Biochemist: The target is a DUF739 family protein from Clostridia, possibly just one domain of it.

Target sequence: MDYIFDYSKLKGRTKEQGWTQEAIAERIGISSSAYSTKINNIYEFTQNEIIAIIDCLDIPINEIPAYFFTEKVQKTKQKERTMMNERN

Starting binder sequence: SDEEFKRILRRIKNLLKQAEKNLDKLEKLKKKRKNDEEYKKKIRKIKIRIVFLVTRIELDVEVIEQSEDFKVEEEDLERFKKILERVKKLMSQ

The predicted pose of the binder on its target:
């Protein structure tokens, strides 16, 4: 797993512009459940999905990194605790 | 793991090629100087792809540079610097 992204800014913009998640999913041509898997970091957004989303939300091109590629804090502490707890 | 870092290094090279290809495509499209809405949408789509690619490269480079044992080749870093300069010029237009 390469990256876990924080989509809080995307969620905020979506709500600010009057879109439900269901509505934006329909507008970009995917199911609500598919959209949910993207927002919850089960699958990554494709380039075409990002294009459709920023067209819907009127997001400037130069703000794409802030909306889609802001890295979430990973559970490195849990990984370190697991290594400490294992008998090696 | 070492395998993950090696995979990321290979991905950086591939993403650099894709970014260069899309920048070339964008330059060719801009030379046609069309003004219809479909043409404007095509230009915008390519610009978005370039930003996507550049952002993924930046993320991958940071992961490698934070590793203890792996480094991005100087040649690839120079390619990325040139790509960033082309992108900056494009956005100023």
């Amino acid at each position: 797993m390469d990256y876990i992204f924080d989509y809080s800014k995307l969620k905020g913009r979506t709500k600010e512009q009057g879109w439900t998640q269901e509505a934006i999913a329909e507008r970009i041509g995917i199911s609500s459940s598919a959209y949910s898997t993207k927002i919850n970091n089960i699958y990554e957004f494709t380039q075409n999905e990002i294009i459709a989303i920023i067209d819907c939300l009127d997001i400037p091109i130069n703000e794409i990194p802030a909306y889609f590629f802001t890295e979430k804090v990973q559970k490195t502490k849990q990984k370190e605790r697991t290594m400490m707890n294992e008998r090696n | 793991s070492d395998e993950e870092f090696k995979r990321i290094l290979r991905r950086i090279k591939n993403l650099l090629k894709q970014a260069e290809k899309n920048l070339d495509k964008l330059e060719k499209l801009k030379k046609k100087r069309k003004n219809d809405e479909e043409y404007k949408k095509k230009i915008r789509k390519i610009k978005i792809r370039i930003v996507f690619l550049v952002t993924r490269i930046e993320l991958d480079v940071e992961v490698i540079e934070q590793s203890e044992d792996f480094k991005v080749e100087e040649e690839d870093l120079e390619r990325f610097k040139k790509i960033l300069e082309r992108v900056k010029k494009l956005m100023s237009q």

Structural biologist: The structures are all computed, and every change in binding is a prediction rather than a measurement.

Biochemist: What happens when the first round makes I48T in the binder's second helix?

Structural biologist: It ranks about the same, so the starting design stays. I48 lies against the target's I51, I54, I61 and I64. Threonine loses I61 but keeps the rest, suggesting that this hydrophobic patch tolerates a smaller branched side chain.

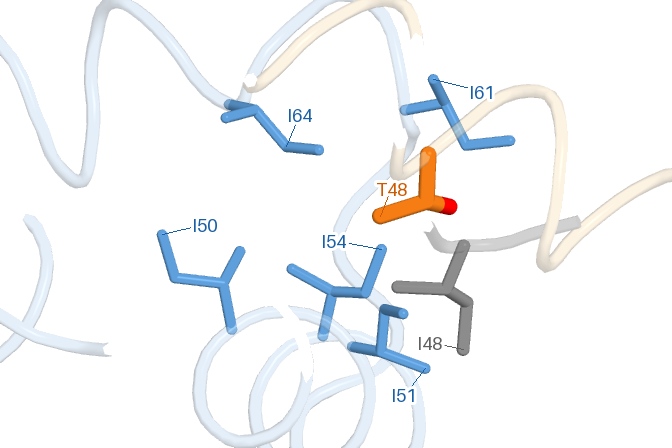
I48T beside target I50, I51, I54, I61 and I64, with the old side chain gray, the new one orange and target residues blue. Only one of the repeated predictions is pictured each time, with dashes for its possible hydrogen bonds; some don't hold up in repeat predictions, and the text doesn't count them.

Biochemist: What about R56F, further along that helix?

Structural biologist: That is a better predicted binder and becomes the best design so far. Arginine forms a salt bridge with target E44 and touches F69, whereas phenylalanine rests against target Y3. Burying an aromatic ring beside the tyrosine may be worth more than the ion pair, which has to compete with water.

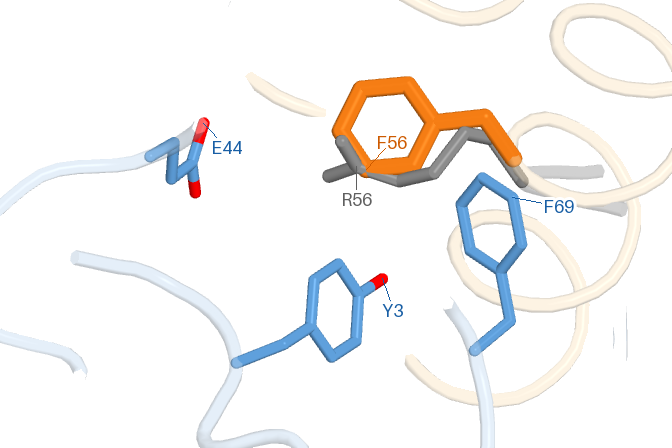
R56F with target Y3, E44 and F69.

Biochemist: With F56 in place, how does L59F fare?

Structural biologist: It comes out behind in the prediction, so leucine stays. L59 touches target Y3, F5 and E71, and its backbone hydrogen-bonds to Y3. Phenylalanine adds contact with F69 but loses that bond, perhaps because the larger ring pushes the backbone out of position.

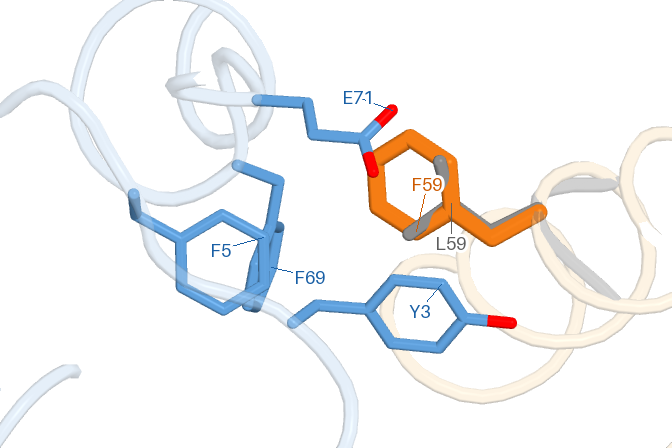
L59F near target Y3, F5, F69 and E71, with the old binder laid onto the new pose.

Biochemist: The next round combines Q18I in the first helix with T55Y in the second.

Structural biologist: The pair is strongly disfavored by the calculation, and neither is kept. Isoleucine cannot make Q18's hydrogen bond to target Q47. Tyrosine touches target P65 as well as threonine's partner F69, while binder V51 loses target I64. Crowding by the ring is plausible, but this round cannot separate the two mutations.

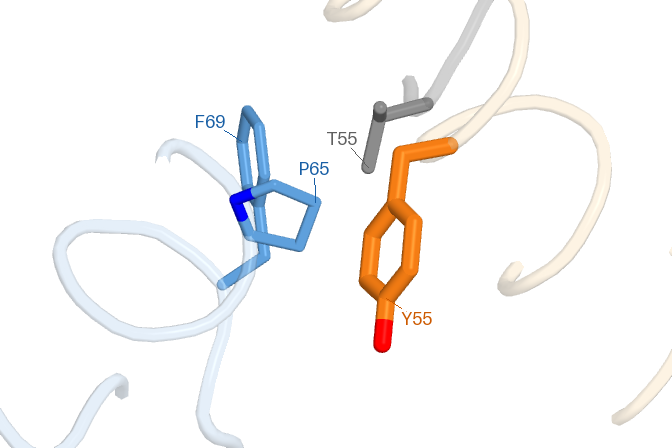
T55Y with target P65 and F69.

Biochemist: And F52Y, in the second helix?

Structural biologist: The prediction is essentially level, so phenylalanine remains. Either ring lies against target Q47, I50 and F69, and the added hydroxyl finds no hydrogen-bond partner on the target. Binder V51 loses target P65, at no evident cost.

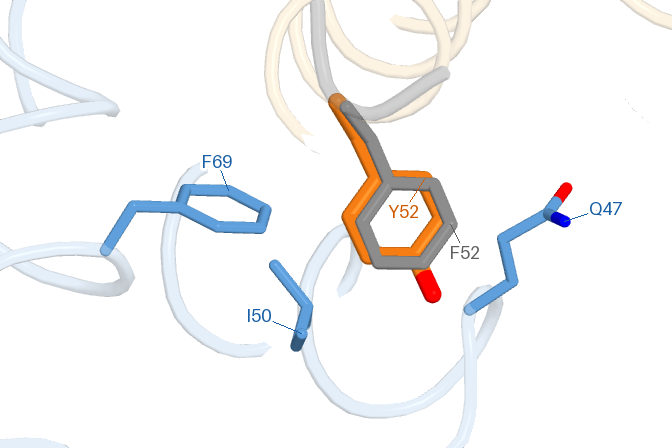
F52Y with target Q47, I50 and F69.

Biochemist: What does D60M do, late in the same helix?

Structural biologist: It makes a far poorer predicted binder and is dropped. D60 hydrogen-bonds to target Y3 through both side chain and backbone, while methionine only grazes it. Binder R7 and R11 also lose their salt bridges to target D2, with R11 turning to target E44. The aspartate may help organize this whole polar region.

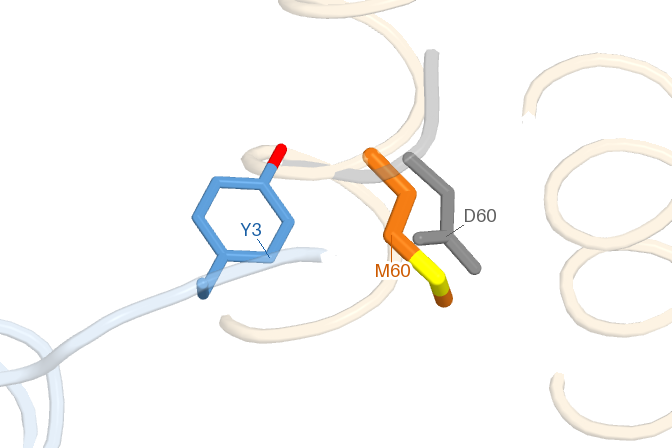
D60M with target Y3.

Biochemist: How about Q18N in the first helix?

Structural biologist: It ranks neither better nor worse, and Q18 stays. The shorter amide loses the hydrogen bond to target Q47 and has no stable contact. That bond therefore looks dispensable, which casts suspicion on T55Y in the earlier pair, although isoleucine at 18 could have a cost of its own.

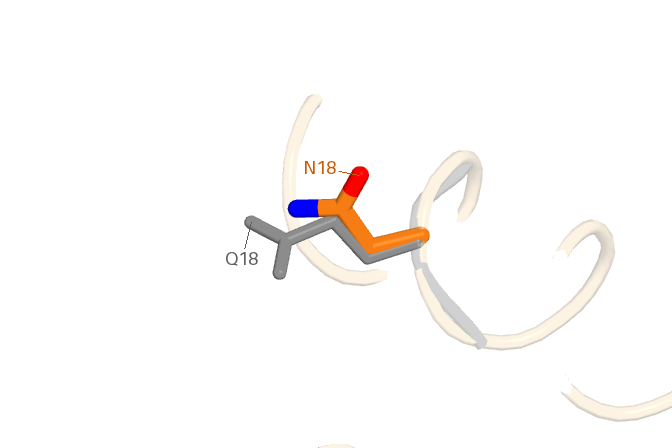
Q18N, with the old binder laid onto the new pose and no target residue near enough to draw.

Biochemist: Back at position 60, what comes of D60S?

Structural biologist: It falls far behind in the prediction, so aspartate stays. Serine still hydrogen-bonds to target Y3, though the backbone bond goes. A small polar side chain seems insufficient, and the missing negative charge may matter.

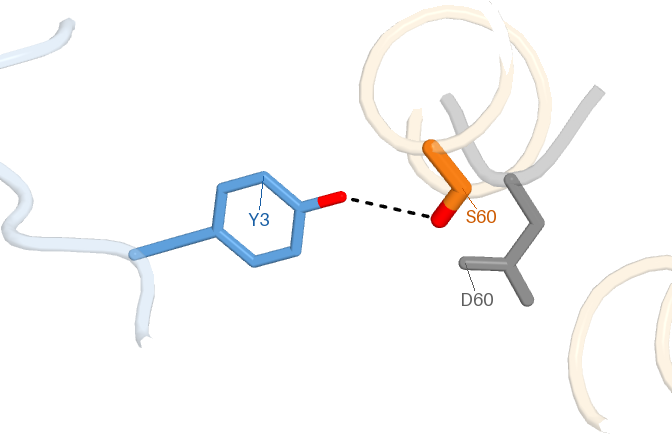
D60S with target Y3.

Biochemist: What is the result of K47D, in the second helix?

Structural biologist: It is inferior by the score and is discarded. Lysine and aspartate both touch target I61, so the contacts don't explain it. Possibly the acid is unwelcome near the target's own D55 and D58.

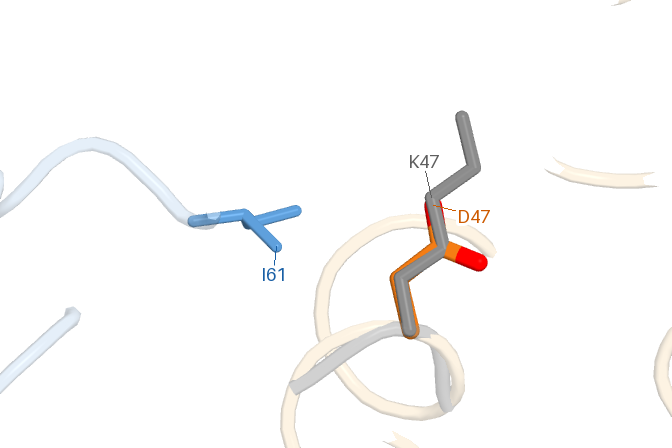
K47D with target I61.

Biochemist: And R44D, one turn earlier?

Structural biologist: That ranks worse, so arginine is retained. In the best design so far, R44 forms a salt bridge with target D58 and a hydrogen bond to the backbone of target I59. Aspartate gives up both and simply touches target I61. Being short and negative, it probably cannot serve those oxygen atoms as arginine does.

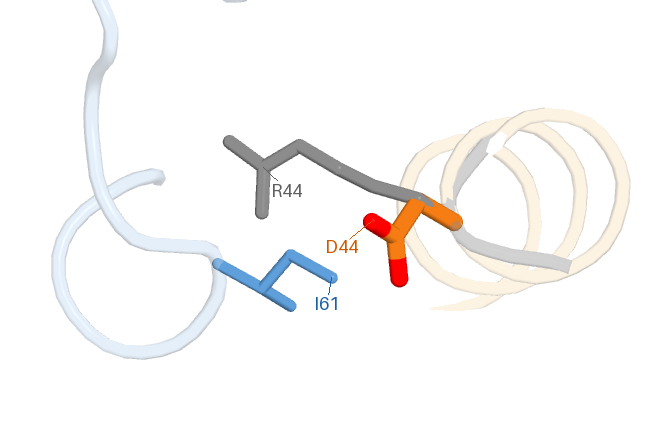
R44D near target I61, with the old binder laid onto the new pose.

Biochemist: How does D60E compare?

Structural biologist: It comes out about even, and D60 stays. Glutamate lies against target Y3 and hydrogen-bonds to it, although the backbone bonds from binder positions 59 and 60 disappear and its charge comes close to target D2. Since serine also lacks the backbone bond at 60 and fares much worse, the carboxylate looks like the important feature.

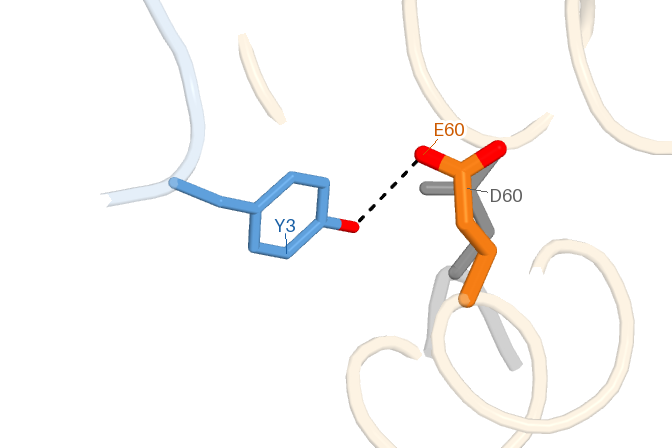
D60E with target Y3.

Biochemist: What follows from F56L?

Structural biologist: Leucine is disfavored by the calculation, so F56 remains. The ring makes good contact with target Y3, which leucine scarcely reaches. Hydrophobicity alone seems insufficient here, and a broad aromatic face probably fits better than either leucine or the original arginine.

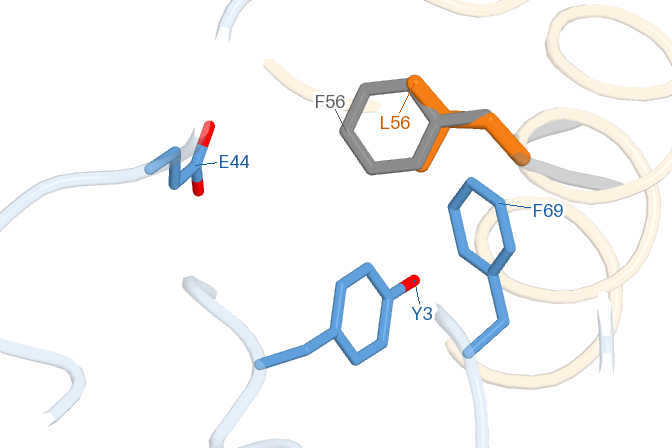
F56L with target Y3, E44 and F69.

Biochemist: And I48V?

Structural biologist: There is no real change in rank, and isoleucine is kept. Valine loses target I54 but still meets I51, I61 and I64, while binder R49 gains contact with target Q47. As with threonine, a little less coverage of this patch appears harmless.

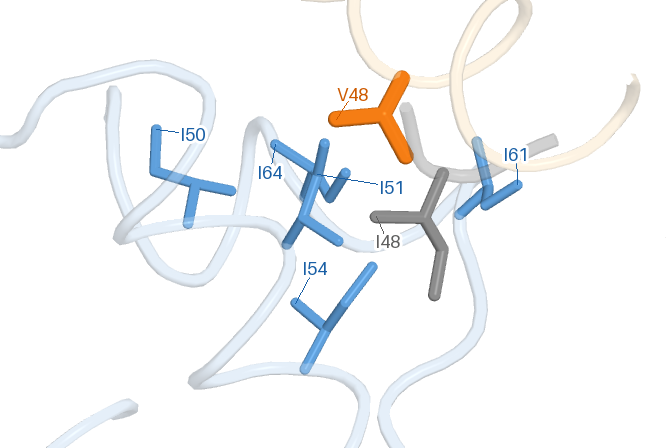
I48V with target I50, I51, I54, I61 and I64.

Biochemist: Where does D60T land?

Structural biologist: Far behind in the prediction, so it is not carried forward. Threonine keeps both the side-chain and backbone hydrogen bonds to target Y3 and adds contact with target M1, but the binder shifts its pose. Those bonds alone apparently aren't enough. What the tolerated residues share is negative charge, though the contacts don't show why it matters.

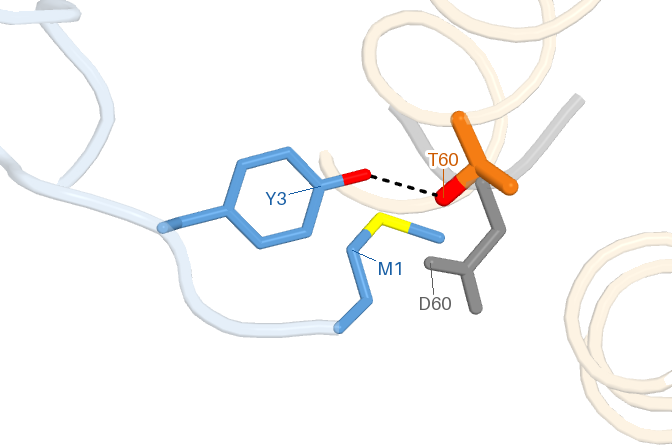
D60T with target M1 and Y3.

Biochemist: What about E4R in the first helix together with V51T in the second?

Structural biologist: The pair is superior by the score, giving a new best design so far. E4 puts a negative charge close to target D2, whereas arginine lies against D2 and hydrogen-bonds to its backbone. Binder I8 gains contact with D2 too. T51 keeps valine's contacts with target I61 and I64 but loses P65.

Elsewhere, binder K45 loses target I51, and the backbones of binder L59 and D60 lose their bonds to Y3. Relief of charge repulsion is a plausible reason for the gain, but neither mutation can be credited alone.

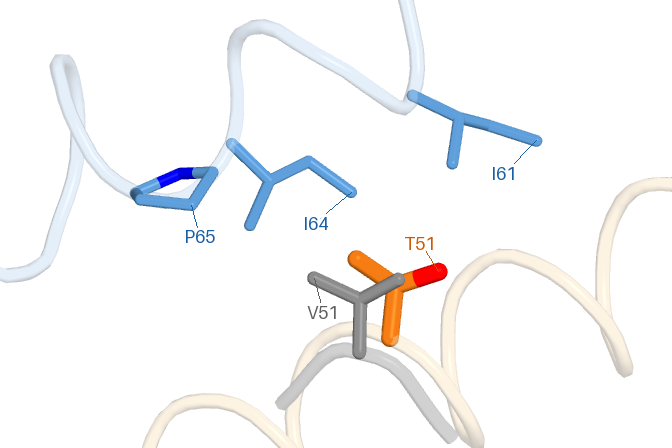
V51T with target I61, I64 and P65.

Biochemist: On that design, what does V63A do near the end of the second helix?

Structural biologist: It ranks much the same, so valine stays. Alanine still touches target Y3, and binder L59 regains its backbone bond to that tyrosine. The extra bulk of valine seems to add little.

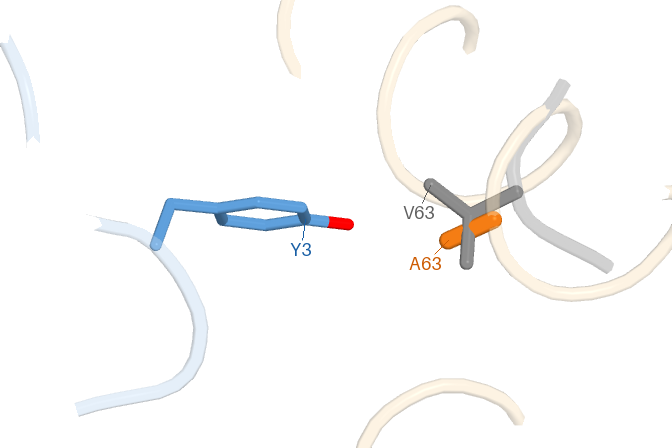
V63A with target Y3.

Biochemist: And R4Q?

Structural biologist: The calculation has no clear preference, and R4 is kept. Glutamine replaces arginine's contact and its bond to the backbone of target D2 with a hydrogen bond of its own to D2. A positive charge thus seems unnecessary, consistent with the idea that losing the glutamate is what helps.

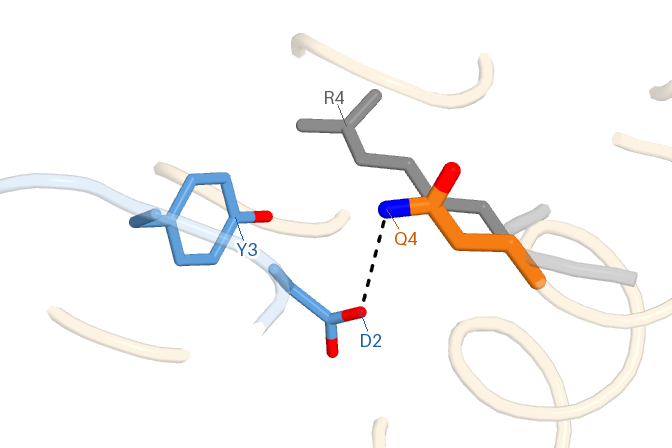
R4Q with target D2 and Y3.

Biochemist: How does F52I turn out?

Structural biologist: It comes out ahead in the prediction and is carried forward. Isoleucine gives up the ring's contact with target Q47 but keeps I50 and F69. Meanwhile binder R4 gains a salt bridge with target D2, and binder L59 gains contact with F69 and recovers its backbone bond to Y3. The smaller side chain may let the helix settle better than either aromatic ring allows.

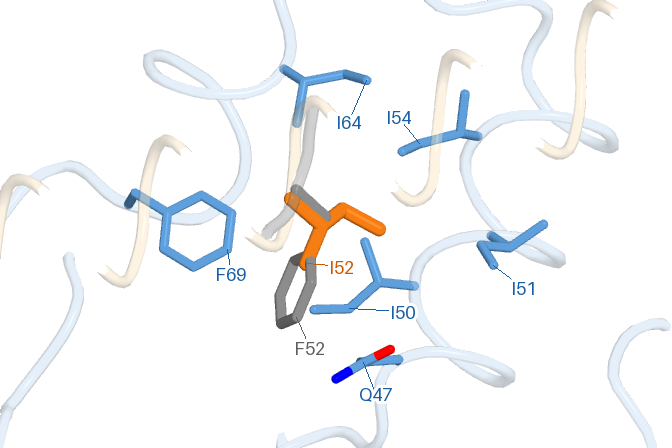
F52I with target Q47, I50, I51, I54, I64 and F69.

Biochemist: Which design is best overall?

Structural biologist: The one carrying E4R, V51T, F52I and R56F. It is a far better predicted binder than the start, and its interface is modelled with confidence.

Final binder sequence: SDERFKRILRRIKNLLKQAEKNLDKLEKLKKKRKNDEEYKKKIRKIKIRITILVTFIELDVEVIEQSEDFKVEEEDLERFKKILERVKKLMSQ

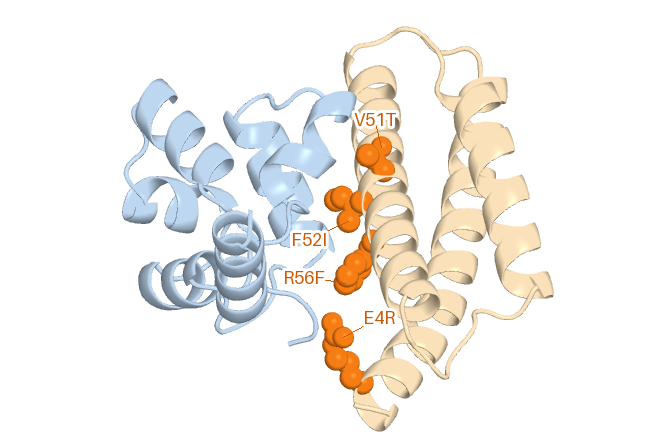
The final complex, with the target pale blue, the binder pale orange and the side chains that differ from the start as orange spheres.

Biochemist: So what does this target want from a binder?

Structural biologist: The predictions favor a helix that lays modestly sized side chains along the target's hydrophobic surface. Binder I48, T51, I52 and T55 cover target I50, I51, I54, I61, I64, P65 and F69. Position 48 accepts isoleucine, valine or threonine, while 52 does better with isoleucine than with a ring. Tyrosine at 55 is suspect, though it appears only in a pair.

Around target Y3, the calculation prefers phenylalanine at binder 56, leucine rather than phenylalanine at 59, and aspartate or glutamate at 60, with valine or alanine serving at 63. Position 60 is the most sensitive of those changed alone, with methionine, serine and threonine all carrying large predicted penalties.

At the edges, binder R7 and R11 pair with target D2, and position 4 does equally well with arginine or glutamine, while the hydrogen bond from binder Q18 appears optional. The predictions favor keeping binder R44 and K47 and avoiding aspartate at either, and, less certainly, keeping an acid at position 4 away from target D2.